# Designing an antibody Fv against a Caldisphaera transposase

The target is a transposase from Caldisphaera, possibly just one domain of it.

Target sequence: MEKVSEILNSNLEWSDVERFLYYRPYHYHVLIKKTNIGHPKESGYKRSYGEYNGEKYDWRKTLIDGSCAHVREYDTYYIVHRDRVNPDDNLIKHIALDSLKSLPKILPFIIPILLLRYNYKLVKKKRLRRSIK

Starting Fv, numbered sequentially along each chain: VH: DVQLQESGPSLVKPSQTLSLTCSVTGDSVTNLYLSWIRKFPGNRLEYMGFVDHDGIIFYNPSLKSRISITRDTSKNQYYLDLNSVTTEDTATYYCANGQRGYWGQGTLVTVSA VL: DIVLTQSPATLSVTPGNSVSLSCRASQSVEEFLHWYQQKSHESPRLLIKYASQRVSGIPSRFSGSGSGTDFTLSINSVETEDFGMYFCQQSDDNLYTFGGGTKLEIK

Nothing here was tested in an assay, so every structure and every effect on binding is a model's prediction.

## VH Asp54 to Ser and Arg100 to Asp; VL Phe32 to Leu and Tyr50 to Phe

This variant's affinity probably sinks far below that of the starting design, our baseline. Its position on the target is uncertain, but the old contacts offer clues. VH Asp54 (CDR-H2) and Arg100 (CDR-H3) form salt bridges with target Lys61 and Glu13, and neither replacement can. The VL substitutions remove an aromatic ring beside target His39 and Lys41, and a hydrogen-bonding hydroxyl beside Glu42.

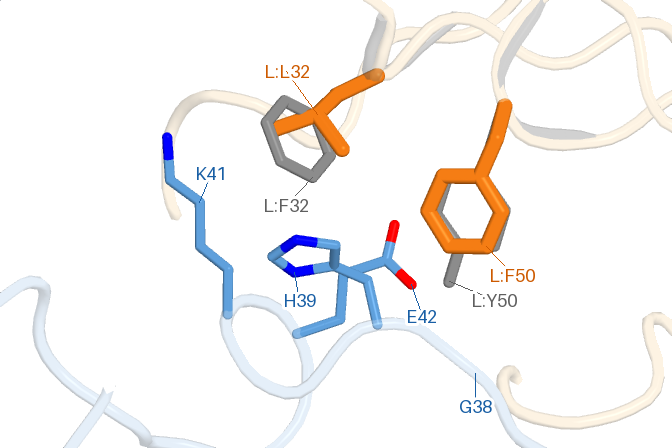
VL Tyr50 to Phe and Phe32 to Leu, overlaid on the baseline pose near target His39, Lys41 and Glu42, with old side chains gray, new ones orange and target residues blue. Only one of the repeated predictions is pictured each time, with dashes for its possible hydrogen bonds; the text counts only contacts that most of the models share.

## VH Leu32 to Tyr, Tyr33 to Asp and Gln99 to Ser; VL Ser91 to Ala

Predicted binding after these substitutions is much weaker, and no reliable pose emerges. In the baseline, VH Leu32 rests against target Glu13, while VH Gln99 and VL Ser91 hydrogen-bond to target Glu42. Alanine cannot keep that bond, and VH Asp33 may bring unwelcome negative charge near the same glutamate.

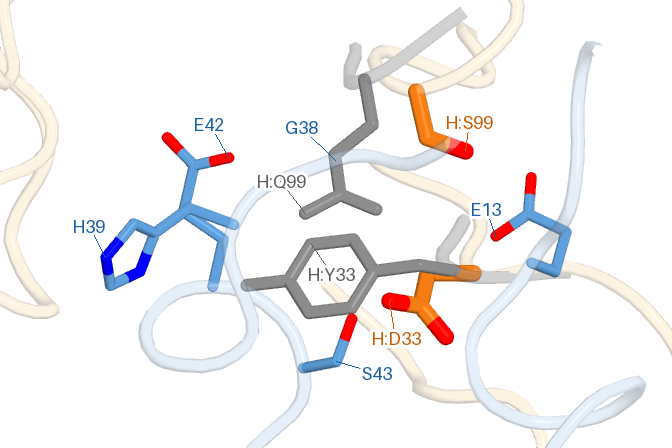
VH Gln99 to Ser and Tyr33 to Asp, overlaid on the baseline pose near target His39, Glu42 and Ser43.

## VH Gln99 to Pro; VL Val29 to Ile and Glu31 to Tyr

Given these changes, modelled binding to the target drops, with the pose left unresolved. Proline cannot donate VH Gln99's hydrogen bonds and may distort CDR-H3. That could outweigh any relief from removing VL Glu31, which sits near the like-charged target Glu73.

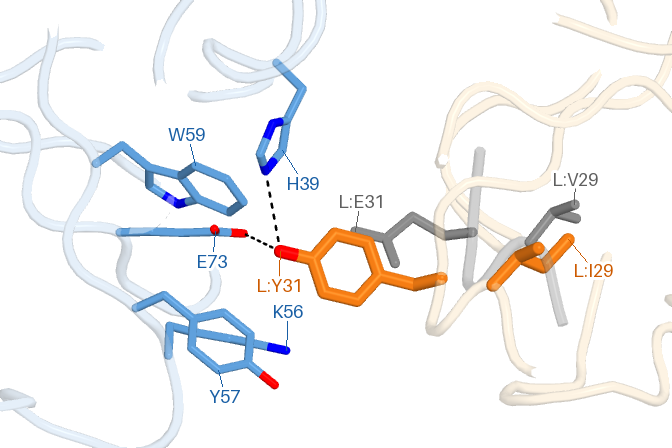
VL Glu31 to Tyr and Val29 to Ile, with target His39, Trp59 and Glu73.

## VH Asn97 to Arg and Gln99 to Ile; VL Tyr50 to Ser and Asp92 to Arg

This variant's affinity probably falls well below the baseline. All four original residues make polar contacts, including VH Asn97 with target Glu13. The new arrangement is unclear, but swapping VL Asp92 (CDR-L3) for arginine could turn a salt bridge with target Lys41 into repulsion.

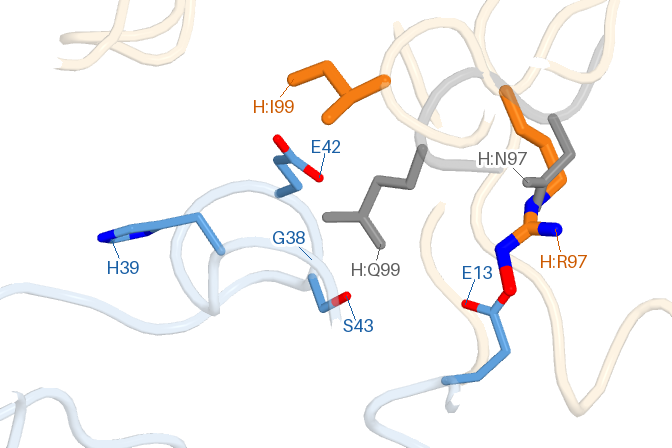
VH Gln99 to Ile and Asn97 to Arg, with target Glu13, His39 and Glu42.

## VH Tyr33 to Ser and Arg100 to Phe; VL Asp92 to Gly and Tyr96 to Ser

Binding is expected to be far weaker, and the Fv finds no convincing placement. The two tyrosines only graze target Glu42, so likelier costs are the salt bridges from VH Arg100 to target Glu13 and VL Asp92 to target Lys41.

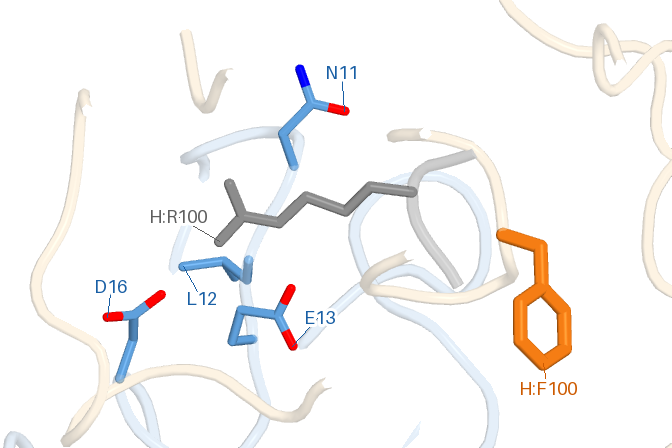
VH Arg100 to Phe, overlaid on the baseline pose near target Asn11, Leu12 and Glu13.

## VL Ser28 to Gly, Tyr50 to Arg and Tyr96 to Lys

With these substitutions, predicted binding drops sharply. VL Tyr50 (CDR-L2) normally lies against target Gly38, His39 and Glu42, hydrogen-bonding to the His39 backbone and to Glu42. Added positive charge might seem to suit that glutamate, but may not replace the ring's fit. No dependable pose is available to settle it.

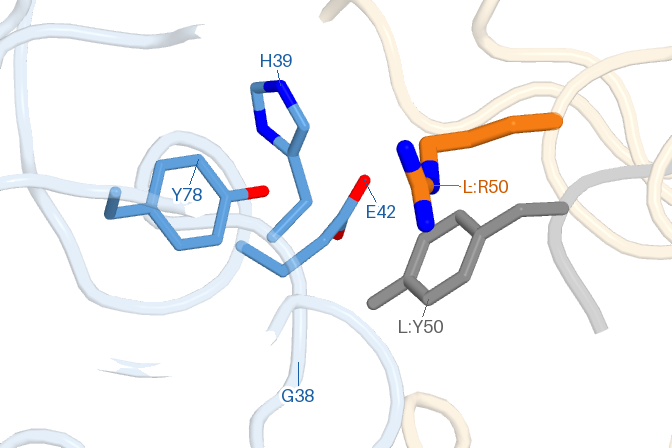
VL Tyr50 to Arg, with target Gly38, His39 and Glu42.

## VH Tyr33 to Phe and Asp54 to Glu; VL Phe32 to Asn and Asp92 to Tyr

This variant's affinity probably lands far below the baseline, and its docking is uncertain. The VH changes are conservative, though a longer acid at position 54 could approach target Glu18. The VL changes remove both the ring and the charge that engage target Lys41.

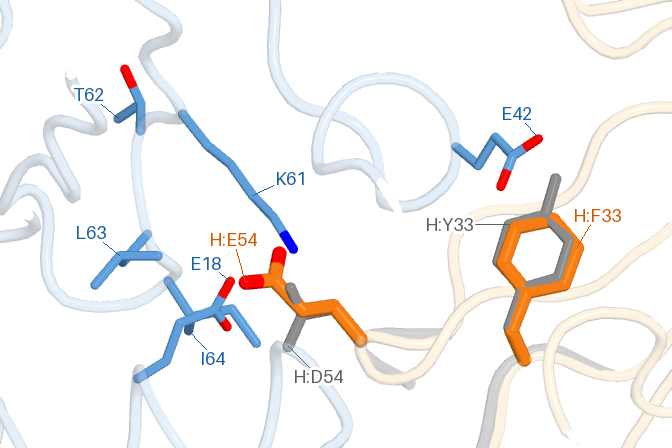
VH Asp54 to Glu and Tyr33 to Phe, overlaid on the baseline pose near target Glu18, Glu42 and Lys61.

## VH Tyr33 to Leu and Asp54 to Tyr; VL Tyr50 to Pro and Tyr96 to Phe

Modelled binding after these changes is much weaker, without a trustworthy pose. VH Tyr54 cannot form the salt bridge to target Lys61, and VL Pro50 offers neither tyrosine's flat ring nor its hydroxyl. Either loss could contribute.

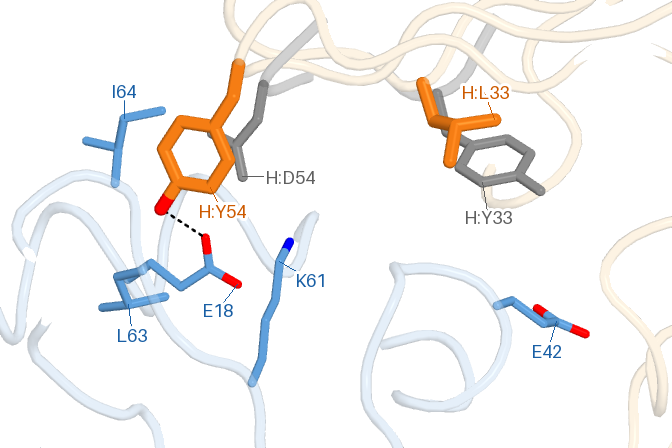
VH Asp54 to Tyr and Tyr33 to Leu, with target Glu42, Lys61 and Ile64.

## VH Asn31 to Arg, Gln99 to Ser and Arg100 to Tyr; VL Tyr96 to Arg

Given these substitutions, predicted binding rises, and all four enter the baseline. The pose shifts. VH Arg31 (CDR-H1) keeps the backbone bond to target Ser15 and trades a bond to Arg19 for a salt bridge with Asp16, a bond to the Asn11 backbone and packing against Glu13 and Asp16.

VH Tyr100 gives up the salt bridge but lies along the target's Asn11–Glu13 loop, hydrogen-bonding to the Leu12 backbone. VH Ser99 bonds to target Glu13 instead of His39 and Glu42, while VL Arg96 still only brushes target Glu42. VH Ser99 also appeared in a much weaker variant, so context seems to matter.

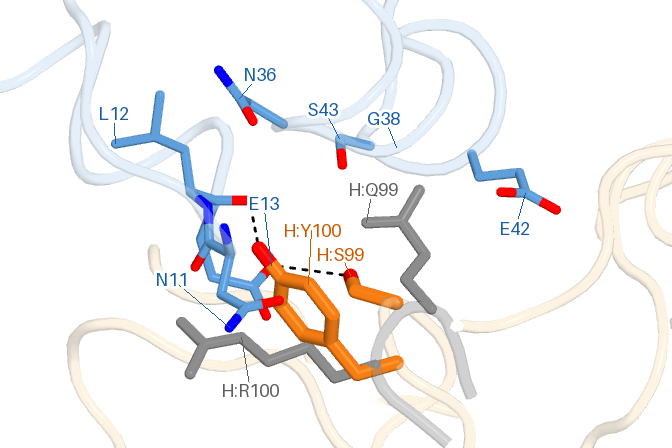
VH Arg100 to Tyr and Gln99 to Ser, with target Asn11, Leu12, Glu13 and Glu42.

## VH Phe58 to Met; VL Phe32 to Tyr, Tyr50 to Trp and Asp92 to Glu

This variant's affinity probably sinks far below the new baseline. VH Phe58 has no steady target contact, while the VL substitutions each enlarge a residue touching the target's Gly38–Glu42 stretch. Crowding is plausible, though the pose is too uncertain to show it.

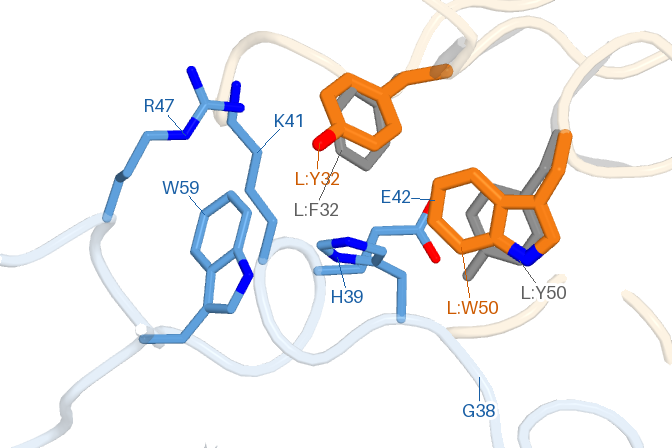
VL Tyr50 to Trp and Phe32 to Tyr, overlaid on the baseline pose near target His39, Lys41 and Glu42.

## VH His53 to Asp and Tyr100 to Leu; VL His34 to Leu

Binding is predicted to be far weaker, with no settled placement. The histidines hydrogen-bond to target Glu18 (from VH) and Glu42 (from VL). Aspartate could repel the first, and leucine cannot bond to the second. VH Leu100 also lacks tyrosine's ring and hydroxyl.

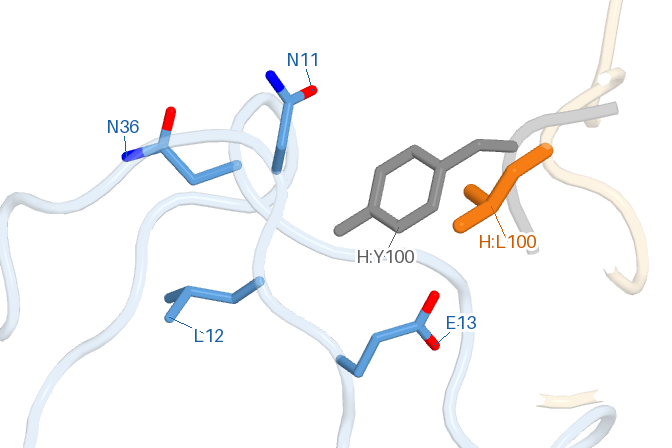
VH Tyr100 to Leu, overlaid on the baseline pose near target Asn11, Leu12 and Glu13.

## VH Asn97 to Gly and Ser99 to Ala; VL Asp92 to Leu

With these changes, computed binding drops. Both VH positions lose their hydrogen bonds to target Glu13, and VH Tyr100 loses its bond to the target Leu12 backbone. VL Leu92 keeps the backbone bond to target Lys41 but replaces the salt bridge with packing, which apparently cannot offset the combined polar losses.

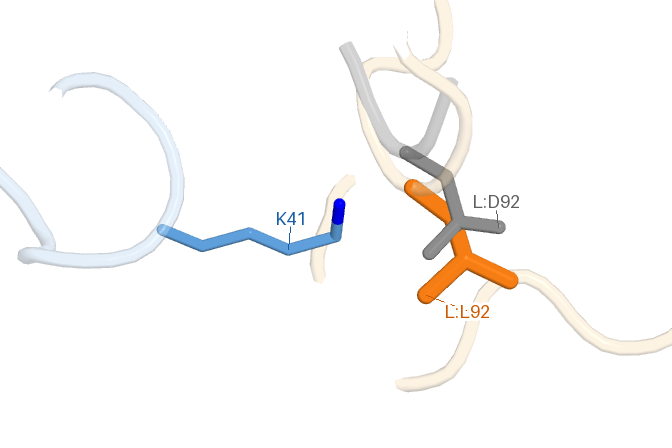
VL Asp92 to Leu, with target Lys41.

## VH Thr30 to Glu, Leu32 to Ile and Tyr33 to Asn; VL Glu31 to His

This variant's affinity probably rises above the baseline, and all four substitutions carry forward. VH Asn33 turns a glancing contact into a hydrogen bond with target Ser43, and VL His31 removes the negative charge near target Glu73. These gains may outweigh VH position 30 losing its backbone bond to target Arg19. VH Ile32 packs against target Glu13 as leucine did.

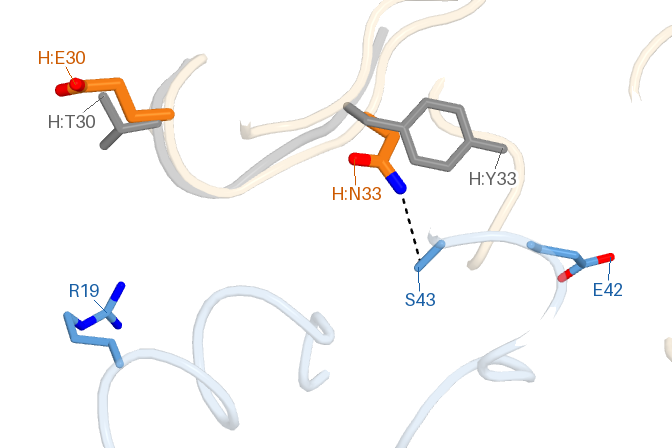
VH Tyr33 to Asn and Thr30 to Glu, with target Arg19, Glu42 and Ser43.

## VH Ile56 to Asn and Gly98 to Leu; VL Val29 to Ile

Predicted binding after these substitutions is stronger, so they join the baseline. None of these CDR positions touches the target steadily before or after, so contacts do not explain the gain.

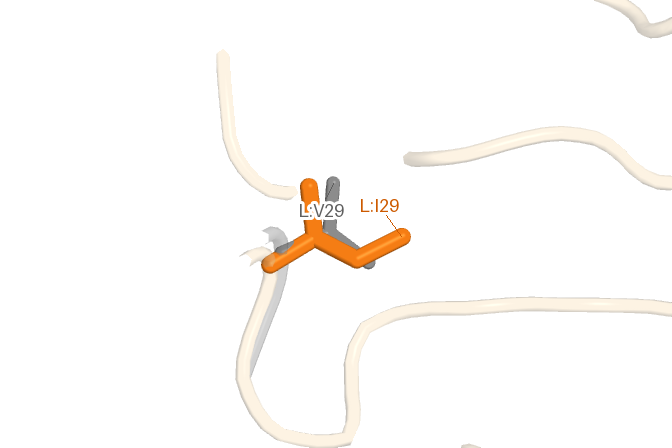
VL Val29 to Ile, with no target residue close enough to draw.

## VH Arg31 to Gly, Asn33 to Phe and Asp54 to Arg; VL Tyr50 to Phe

Given these changes, modelled binding falls steeply and the pose becomes unreliable. The substitutions remove side chains that form salt bridges with target Asp16 and Lys61 and hydrogen bonds with Ser43 and Glu42. VH Arg54 could also repel target Lys61.

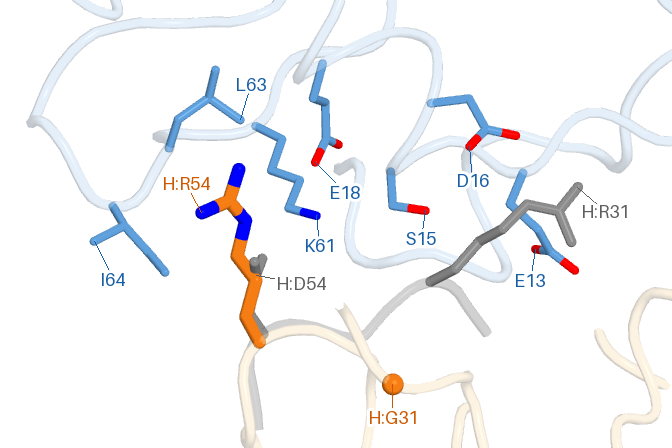
VH Asp54 to Arg and Arg31 to Gly, overlaid on the baseline pose near target Asp16, Glu18 and Lys61.

## The final design and what the target favors

The best design is the baseline completed by VH Ile56 to Asn, VH Gly98 to Leu and VL Val29 to Ile. It is predicted to bind far more strongly than the start, with moderate confidence in its interface.

Final sequence: VH: DVQLQESGPSLVKPSQTLSLTCSVTGDSVERINLSWIRKFPGNRLEYMGFVDHDGNIFYNPSLKSRISITRDTSKNQYYLDLNSVTTEDTATYYCANLSYGYWGQGTLVTVSA VL: DIVLTQSPATLSVTPGNSVSLSCRASQSIEHFLHWYQQKSHESPRLLIKYASQRVSGIPSRFSGSGSGTDFTLSINSVETEDFGMYFCQQSDDNLRTFGGGTKLEIK

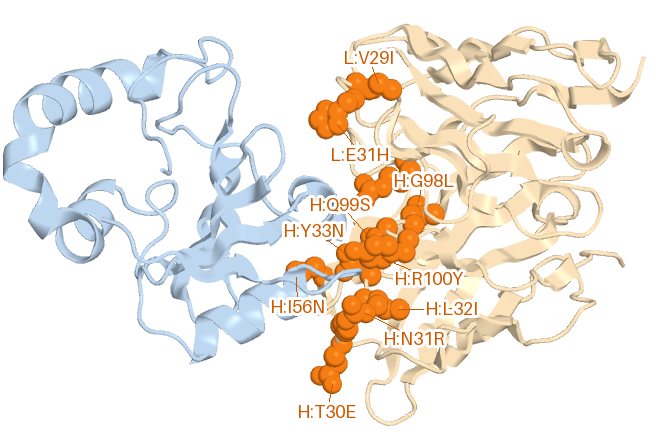
The final complex, with the target pale blue, the binder pale orange and side chains that differ from the start as orange spheres.

Substitutions always came in groups, so individual preferences are inferences. Around target Asn11–Asp16, the predictions favor a long positive side chain at VH 31, an aliphatic one at VH 32, and tyrosine at VH 100, which in the final design bonds to the backbones of target Leu12 and Asn36. Nearby, VH His53 and Asp54 suit target Glu18 and Lys61.

Around target Gly38–Ser43, they favor rings for packing at VL Phe32 and Tyr50, and hydrogen-bonding groups at VL His34, Tyr50 and Ser91 for Glu42 and at VH Asn33 for Ser43. The acids VL Asp92 and Glu30 pair with target Lys41 and Arg47.

The predictions argue against placing like charges together, stripping polar partners from target Glu13 or Glu42, and disturbing VH Asp54 or VL Phe32, Tyr50 and Asp92. Every variant that changed any of those four, even conservatively, is predicted to bind more weakly.